The target is a bacterial N-acetyltransferase, or possibly one domain of it. Its site combines helices, strands and loops, and presents both hydrophobic and charged side chains. The binder is a 122-residue nanobody (VHH), numbered sequentially along its chain rather than by an antibody scheme. All structures and outcomes here are computed, not measured, and real binding may differ.

Target sequence: MIQIVYKRAETDEELQQILDLQQVNIKSSLSNDTMKSEGFVSVTHTLDVLKRMNEACPHIIVKHKGKVVGYALCMLNAFRNDVPALKPMFEYMDGIIRSKNLSELRYLIMGQICIDKEYRKQGVFRNLYRCYREELSPNFDAVITEVNSKNIRSSKAHHAIGFEPLDVHTEAGEDWELIIWKWT

Starting nanobody: QVQLQESGGGLVQAGGSLRLSCAASGNILSIYPMGWYRQAPGKEREFVASIDTDDTTNYADSVKGRFTISRDNAKNTVYLQMNSLKPEDTAVYYCAVIRAGLGSVTGPPGYWGQGTQVTVSS

Predicted starting complex, target first:
């Protein structure tokens, strides 16, 4: 019996499969009528950036039959300048971290979570985050991510995991929810 | 606050070319990714192309190989070079500011231009 396996990403092949799935998910998400009419887009990564992130803090992946069918990226603050498009988000996040006295919190950033469409609604999303917590809670107190307020599906899914609102703000004409999942 | 002004649209024969321009206010291009979208009559708006601040580009499958997005930060302008135009490319083309965020899908553009009409005749 071939089992679904949750693990840390280790190989260049696994990292390339993350990027392959990212591209498939972008196309699938953009064919959704609401996201298409709203003009939703997605962040992509280069292999070089993804590898350097992984060397510092390996990503969480799920595999079935030797293929990566889902992932949740582990992003340390050291990599904030390697994705220049996220610079405004990091500047905003820094301000919120300071204003809420969270500067001493050991946190990392969940950079992106994605699941192959054939594996959705099977508990993979919940189990990816369970593995994320299990693997990362020895060294971190929390994980932070964000969702666009119009992405209702993602917002509801993250709140069901245990993420709570940290702040809501408007940038570039869009409302964004900064959310945190504390493990301690 | 953000202003985007498209130009360069018009009527063109199938197989022809057009170059669209989008003049942006401020230093927007150095901060945000920019995109081109289009909407044909009676249809939903659709993504065409995007360019990130590091010049990484993405294209819709329907235009890949025919359209090229580029930018000139000194002129604060984004371009869409459209070659080998087809009647199905007929639409109003919009320039947009993209805010990149975390997650698998970021979010819709918050600022749009007024649009420029492109009509491709057979």
């Amino acid at each position: 019996m071939i089992q679904i396996v949750y693990k840390r990403a280790e190989t260049d092949e696994e990292l390339q499969q993350i990027l392959d799935l990212q591209q498939v998910n972008i196309k699938s998400s953009l064919s959704n009528d609401t996201m298409k009419s709203e003009g939703f887009v997605s962040v992509t990564h280069t292999l070089d950036v993804l590898k350097r992130m992984n060397e510092a803090c390996p990503h969480i992946i799920v595999k079935h039959k030797g293929k990566v069918v889902g992932y949740a990226l582990c992003m340390l603050n050291a990599f904030r300048n390697d994705v220049p498009a996220l610079k405004p988000m990091f500047e905003y996040m820094d301000g919120i971290i300071r204003s809420k006295n969270l500067s001493e919190l050991r946190y990392l950033i969940m950079g992106q979570i994605c699941i192959d469409k054939e594996y959705r609604k099977q508990g993979v999303f919940r189990n990816l985050y369970r593995c994320y917590r299990e693997e990362l809670s020895p060294n971190f107190d929390a994980v932070i991510t964000e969702v666009n307020s119009k992405n209702i599906r993602s917002s509801k899914a993250h709140h069901a995991i245990g993420f709570e609102p940290l702040d809501v703000h408007t940038e570039a004409g869009e409302d964004w929810e900064l959310i945190i999942w504390k493990w301690t | 606050q953000v202003q985007l002004q498209e130009s360069g649209g018009g009527l063109v024969q199938a197989g022809g070319s057009l170059r669209l321009s989008c003049a942006a206010s401020g230093n927007i291009l150095s901060i945000y990714p920019m995109g081109w979208y289009r909407q044909a009559p009676g249809k939903e708006r659709e993504f065409v192309a995007s360019i990130d601040t590091d010049d990484t580009t993405n294209y819709a499958d329907s235009v890949k190989g025919r359209f090229t997005i580029s930018r000139d930060n000194a002129k604060n302008t984004v371009y869409l070079q459209m070659n080998s135009l087809k009647p199905e490319d007929t639409a109003v083309y919009y320039c947009a500011v993209i805010r990149a965020g975390l997650g698998s899908v970021t979010g819709p553009p918050g600022y749009w231009g007024q649009g420029t009409q492109v009509t491709v005749s057979s």

Substitutions are always in the binder. Each variant is built on, and compared with, the working design, meaning the best one so far.

## Variant 1: position 53

Incorporating p.Thr53Ile is predicted to reduce affinity. Thr53 in CDR2 only grazes target Pro84 and Ala85. Isoleucine would seem to suit that nonpolar patch, but the variant has no reliable pose, and the contacts do not explain the loss.

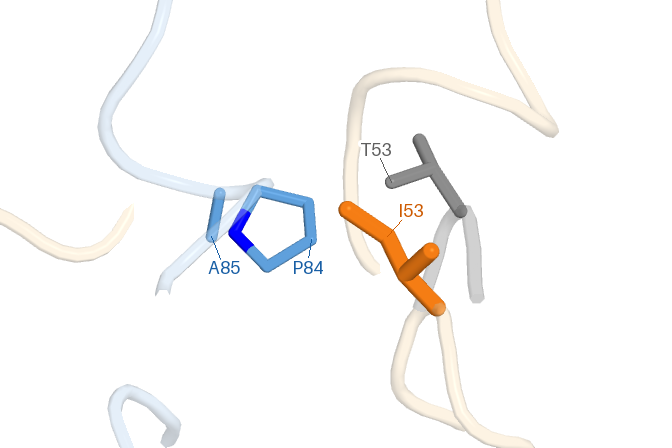
Close-up of p.Thr53Ile by target Pro84 and Ala85, with the old side chain gray, the new one orange and target residues blue. The close-ups each come from a single predicted structure, whose polar contacts are dashed; the discussion ignores those that don't recur across predictions.

## Variant 2: position 110

What p.Gly110Asn does to predicted binding is weaken it. Gly110 in CDR3 hydrogen-bonds through its backbone to target Glu174, whereas the asparagine variant cannot be placed with confidence. Such a close approach may depend on glycine's small size or backbone freedom.

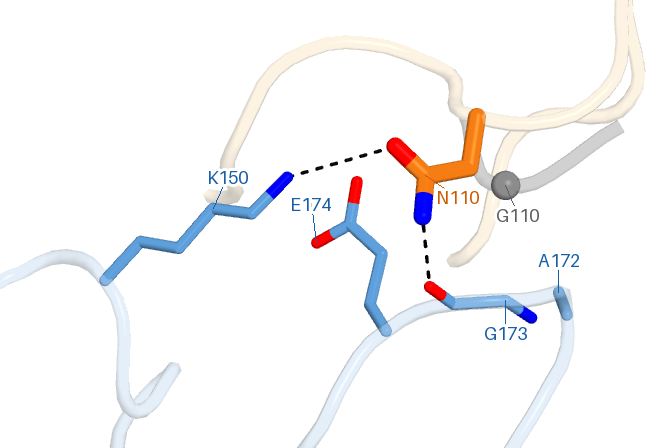
p.Gly110Asn with target Lys150, Ala172, Gly173 and Glu174.

## Variant 3: positions 52 and 99

The binder with p.Asp52Glu/p.Arg99Trp is expected to bind less avidly than the working design. Asp52 in CDR2 just brushes target Ala85. Arg99 in CDR3 forms salt bridges with target Glu146 and Glu171, hydrogen-bonds to His169, and lies against Met89, Ala172 and Trp176. The variant's pose is uncertain. Losing the arginine is the likelier cause, though this pair cannot establish that.

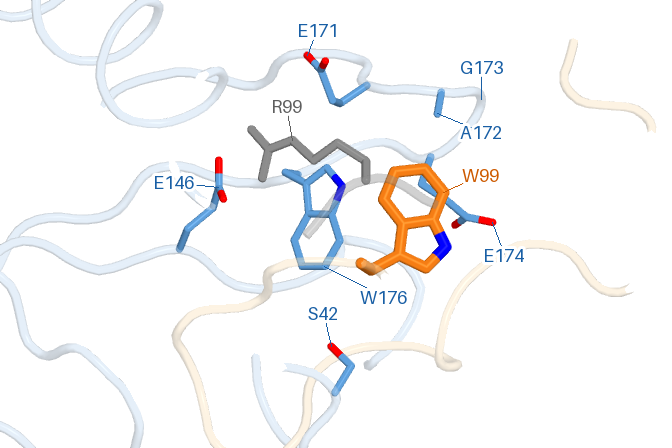
p.Arg99Trp with target Glu146, Glu171, Ala172 and Trp176.

## Variant 4: position 99

For p.Arg99Trp alone, the prediction is a regression from the working design. No dependable pose emerges, so this substitution suffices for a loss without any change at 52. Tryptophan offers plenty of nonpolar surface, but it presumably cannot replace a positive charge held between two target glutamates.

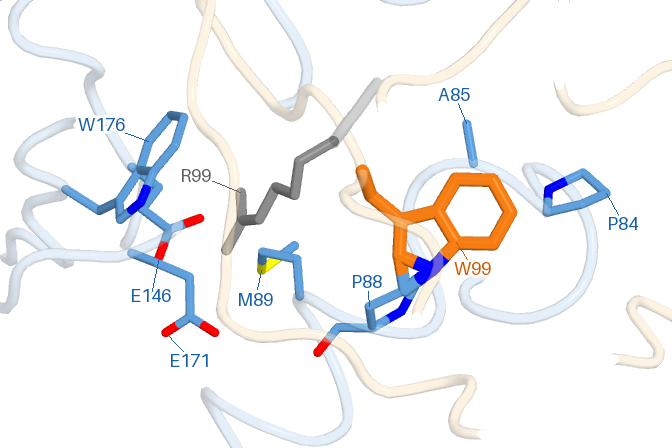
p.Arg99Trp with target Met89, Glu146, Glu171 and Trp176.

## Variant 5: positions 102 and 103

Carrying p.Leu102Arg/p.Gly103Ser, the binder is predicted to bind far worse than the working design. Leu102 in CDR3 nestles among target Met89, Ile109, Gly111, Thr145 and Glu146, while Gly103 makes a backbone-to-backbone hydrogen bond with Gly111. The variant finds no convincing pose. A long, charged side chain probably suits this largely nonpolar pocket poorly, and serine may crowd the adjacent backbone contact.

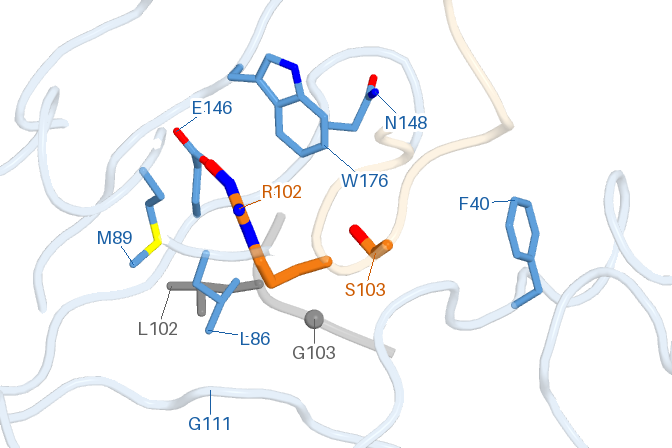
p.Leu102Arg/p.Gly103Ser with target Leu86, Met89, Gly111 and Glu146.

## Variant 6: positions 101 and 104

Versus the working design, p.Gly101Leu/p.Ser104Asn is expected to bind worse. In CDR3, Gly101 lightly touches target Val43, Leu86, Glu146 and Trp176, and Ser104 skims Gln112 and Ile113. Both replacements add bulk, and the model cannot settle on a pose. A glycine with so many neighbors may have no room to grow, but the two effects are not separated.

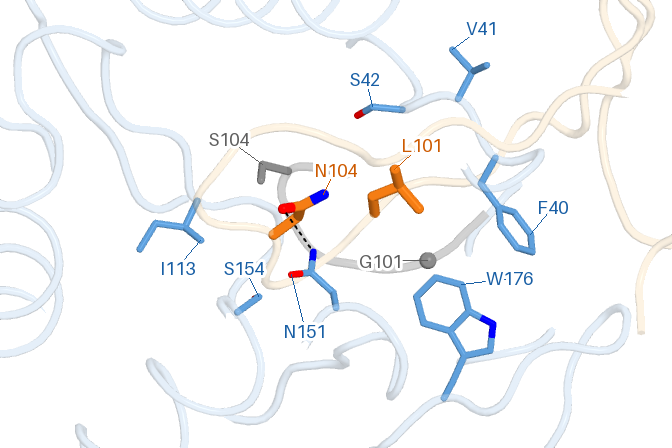
p.Gly101Leu/p.Ser104Asn with target Ser42, Ile113, Asn151 and Trp176.

## Variant 7: positions 99 and 102

Incorporating p.Arg99Ser/p.Leu102Tyr is predicted to reduce affinity sharply. Serine lacks the reach and charge with which Arg99 engages target Glu146 and Glu171, and tyrosine brings a large, rigid ring to the pocket that Leu102 occupies. No trustworthy pose remains, and either change could be responsible.

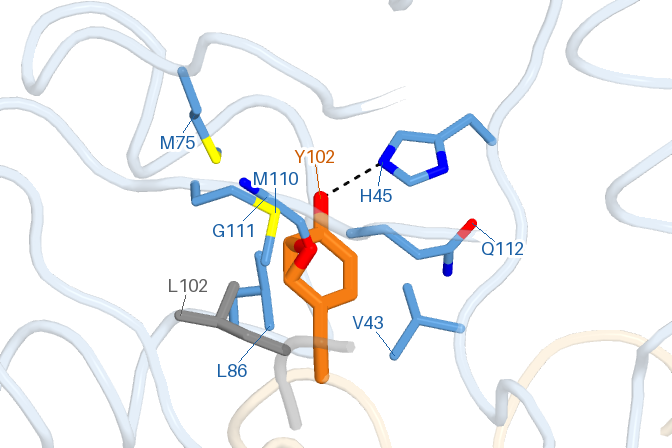
p.Leu102Tyr with target Val43, Leu86, Met110 and Gly111.

## Variant 8: position 104

What p.Ser104Pro does to modelled binding is strengthen it. Serine had only faint contact with target Gln112 and Ile113. The pose now shifts, and the Pro104 backbone hydrogen-bonds to target Asn151. Binder Val105 gains packing against target Trp176, while binder Thr106 leaves target Ser42. Proline restricts the backbone and may hold CDR3 in a shape that fits the site. This variant becomes the working design.

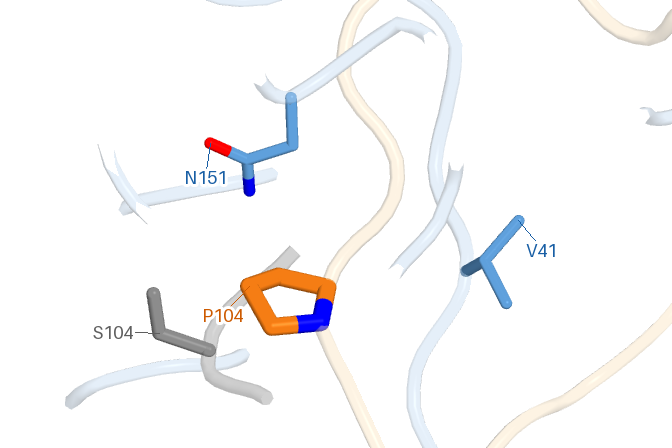
p.Ser104Pro with target Val41 and Asn151, the old binder overlaid on the new pose.

## Variant 9: positions 102 and 105

The binder with p.Leu102Phe/p.Val105Leu is predicted to bind less avidly than the working design. In the shifted pose, Leu102 keeps its pocket and adds contact with target Leu86 and a backbone hydrogen bond to Glu146. Val105, also in CDR3, rests against target Asn148 and Trp176. The variant has no well-defined pose. Both replacements are hydrophobic but larger, which suggests that shape matters as well as nonpolar character.

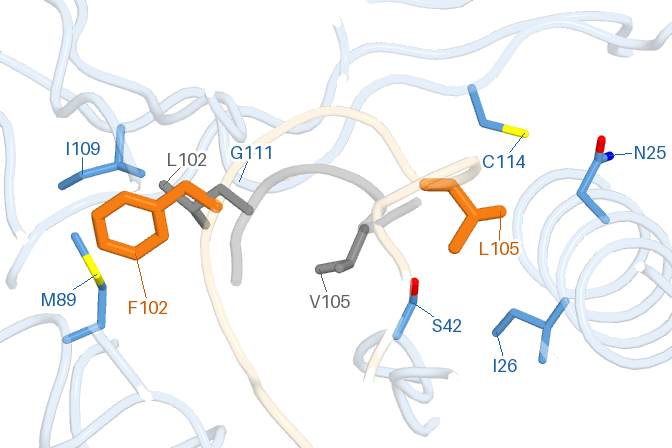
p.Leu102Phe/p.Val105Leu with target Ser42, Met89, Ile109 and Gly111.

## Variant 10: positions 31 and 53

For p.Ile31Arg/p.Thr53Ile, the prediction is an improvement on the working design. In CDR1, Arg31 keeps the contact that isoleucine made with target Pro88 and adds a salt bridge to Glu91, using both its aliphatic stem and its charged tip. Ile53 sits against target Pro84 and Ala85, which threonine only grazed.

Both substitutions are carried forward. On its own in the starting design, p.Thr53Ile was unfavorable, so it may benefit from the shifted pose or simply be offset by Arg31.

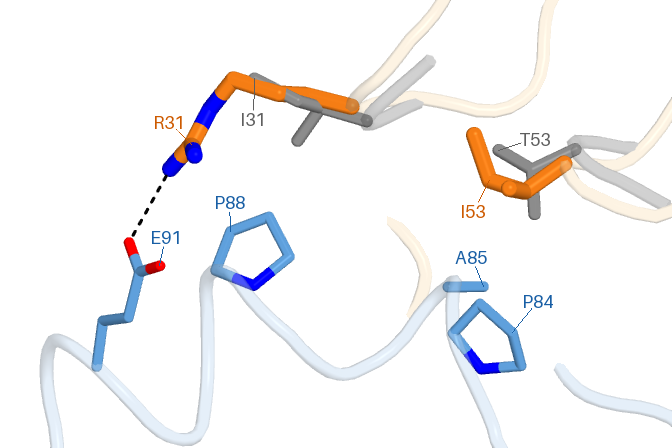
p.Ile31Arg/p.Thr53Ile with target Pro84, Ala85, Pro88 and Glu91.

## Variant 11: positions 97 and 102

Carrying p.Val97Ile/p.Leu102Asn, the binder is expected to bind far worse than the working design. Val97 in CDR3 has only marginal contact with target Ala172, whereas Leu102 is surrounded by target residues, including Leu86, Met89 and Ile109. The variant cannot be positioned reliably. Asparagine is near leucine in size but polar, so lost hydrophobic packing is a plausible cause, although Ile97 may contribute.

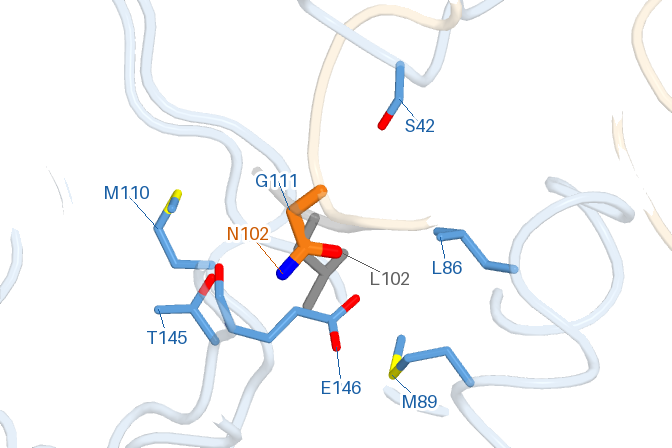
p.Leu102Asn with target Leu86, Met89, Gly111 and Glu146, the variant overlaid on the earlier pose.

## Variant 12: positions 58 and 100

Versus the working design, p.Asn58Asp/p.Ala100Met is predicted to bind better. In CDR2, a glancing contact between Asn58 and target Ile26 gives way to a hydrogen bond from Asp58 to target Ser28. In CDR3, Met100 keeps alanine's contact with target Ala85 and also reaches Ser42. Framework Phe47 moves from target Leu30 to Lys27 and Ser28, and binder Pro104 regains its hydrogen bond to target Asn151.

A carboxylate is a good hydrogen-bond acceptor, and flexible methionine can fill spare room, so either may help. Both join the working design.

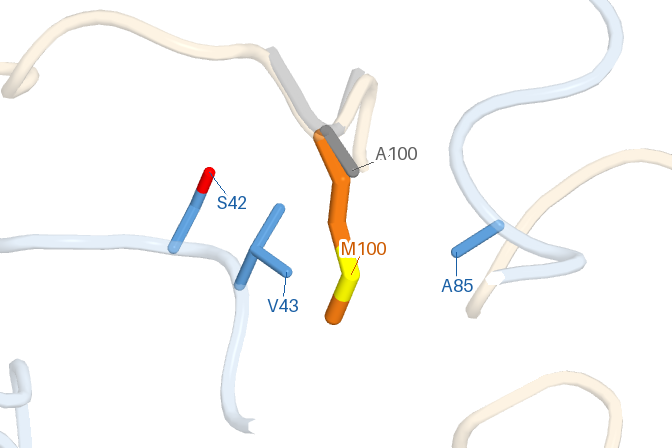
p.Ala100Met with target Ser42, Val43 and Ala85.

## Variant 13: positions 59 and 107

Incorporating p.Tyr59Leu/p.Gly107Asn is predicted to leave affinity about the same. Tyr59 in CDR2 skims target Ser28, and leucine makes no lasting contact. In CDR3, Gly107 only brushes target Phe40, while Asn107 meets Gly39 and Val41 and forms a backbone-to-backbone hydrogen bond with Gly39. The new contacts may be worth little, or the two changes may cancel. Neither is kept.

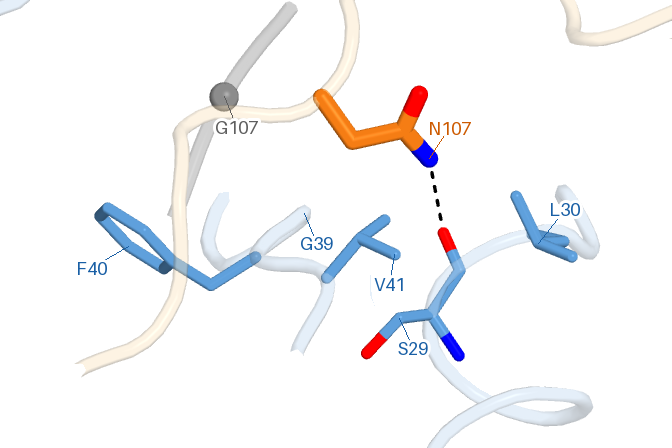
p.Gly107Asn with target Gly39, Phe40 and Val41.

## Variant 14: positions 99 and 107

What p.Arg99Trp/p.Gly107Trp does to computed binding is weaken it greatly. The first substitution again removes the charge that pairs with target Glu146 and Glu171, and the second adds a bulky ring near target Phe40. The pose is unresolved. The result agrees with the earlier loss from Trp99 alone, leaving the share due to Trp107 unknown.

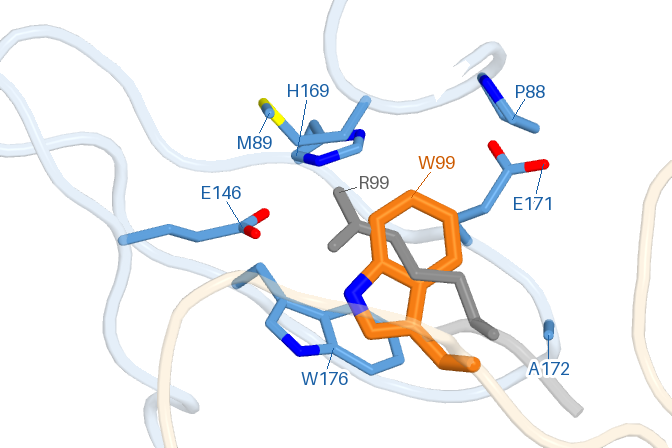
p.Arg99Trp with target Met89, Glu146, His169, Glu171 and Trp176.

## Variant 15: position 101

The binder with p.Gly101Arg is expected to bind much less avidly than the working design. Gly101 now hydrogen-bonds through its backbone to target Ser42, and arginine leaves the complex without a credible pose despite the acidic target residues nearby. Taken with the Leu101 variant, this suggests a position that needs glycine's compactness or flexibility.

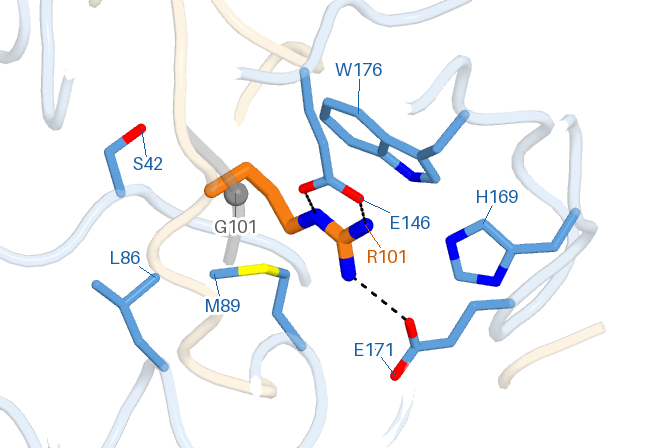
p.Gly101Arg with target Ser42, Glu146, Glu171 and Trp176.

## Variant 16: positions 32 and 99

For p.Tyr32Arg/p.Arg99Lys, the prediction is a large regression from the working design. Tyr32 in CDR1 lies against target Pro88 and Glu171 and hydrogen-bonds to the latter, a glutamate that Arg99 also engages. Both replacements are positive, yet no secure pose results. Lysine may span the two target glutamates less well than arginine's broad guanidinium group, or the missing tyrosine ring may be the problem.

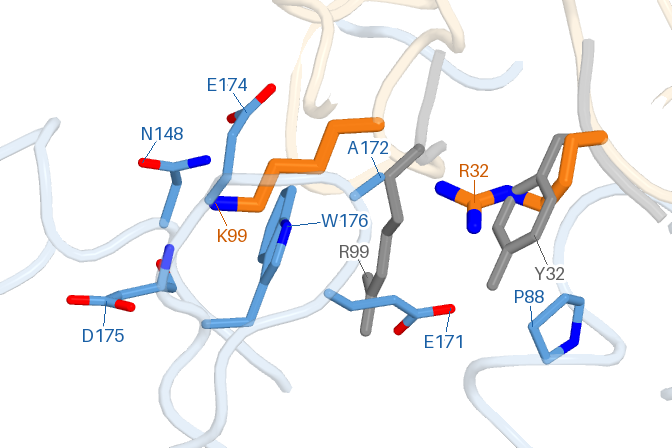
p.Tyr32Arg/p.Arg99Lys with target Pro88, Glu171 and Trp176, the variant overlaid on the earlier pose.

## Variant 17: positions 109 and 111

Carrying p.Pro109Asp/p.Tyr111Thr, the binder is predicted to bind far worse than the working design. In CDR3, Asp109 trades proline's slight contact with target Glu174 for a salt bridge to Lys150, while Thr111 loses tyrosine's packing against target Ala172. Binder Ser50 gains a hydrogen bond to target Lys27, and binder Val105 meets target Ser42.

However, binder Pro33, Pro104 and Thr106 lose their contacts with target Ala85, Asn151 and Lys36, respectively. The new salt bridge apparently cannot make up for this wider disturbance.

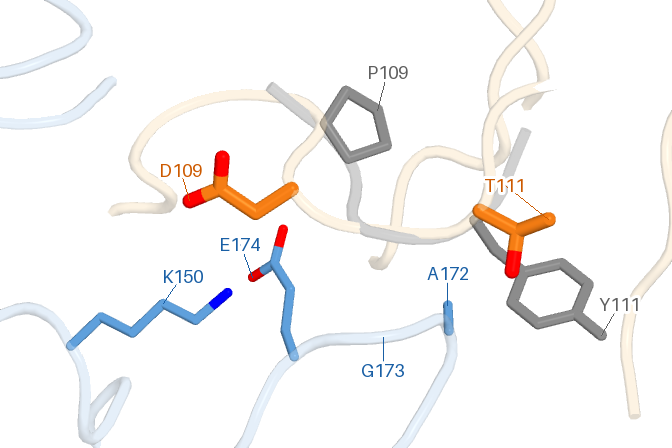
p.Pro109Asp/p.Tyr111Thr with target Lys150, Ala172, Gly173 and Glu174.

## Variant 18: positions 100 and 104

Versus the working design, p.Met100Pro/p.Pro104Ser is expected to bind much worse. Met100 spans target Ser42 and Ala85, and Pro104 contacts target Gly39 and hydrogen-bonds to Asn151. The variant yields no firm pose. Serine at 104 reverses an earlier gain, and proline at 100 may bend CDR3 unfavorably, so both could contribute.

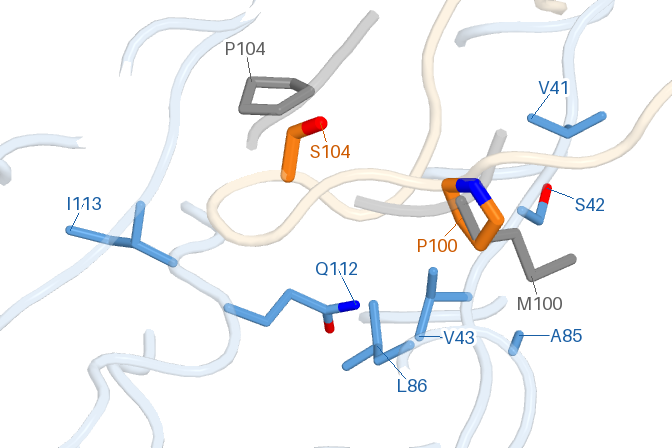
p.Met100Pro/p.Pro104Ser with target Val41, Ser42, Val43 and Ala85.

## The resulting design

The best design overall is variant 12, which carries p.Ile31Arg/p.Thr53Ile/p.Asn58Asp/p.Ala100Met/p.Ser104Pro. It has a confidently modelled interface and is predicted to bind far better than the starting nanobody.

Final sequence: QVQLQESGGGLVQAGGSLRLSCAASGNILSRYPMGWYRQAPGKEREFVASIDIDDTTDYADSVKGRFTISRDNAKNTVYLQMNSLKPEDTAVYYCAVIRMGLGPVTGPPGYWGQGTQVTVSS

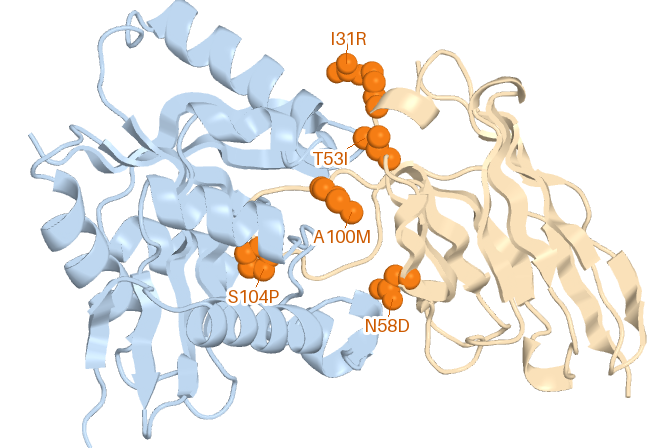
The whole final complex, with the target pale blue, the binder pale orange and side chains that differ from the start shown as orange spheres.

## What the predictions favor

The predictions favor an interface centered on CDR3. Binder position 99 suits arginine, paired with target Glu146 and Glu171, and position 102 suits leucine, in the pocket lined by target Leu86, Met89 and Ile109. Every variant altering either fares worse, although Leu102 is never changed alone. Glycine is favored at 101 and 110, and less certainly at 103, where the backbone itself bonds to the target. Proline at 104 is the only gain traced to a single substitution.

Around this core, the favored binder offers nonpolar side chains (Pro33, Ile53 and Met100) to target Ala85 and its surroundings, a positive Arg31 to target Glu91, and an acceptor, Asp58, to target Ser28. The substitutions among these arrive in pairs, so their individual value is uncertain. Binder Tyr32 and Tyr111 cover target Glu171 and Ala172, Val105 meets target Phe40 and Trp176, and framework Glu44 pairs with target Lys36.

The predictions argue against adding side chains at the backbone-bonding glycines, removing the charge at 99, putting aromatic or polar groups at 102, and gaining a peripheral salt bridge at the expense of established contacts.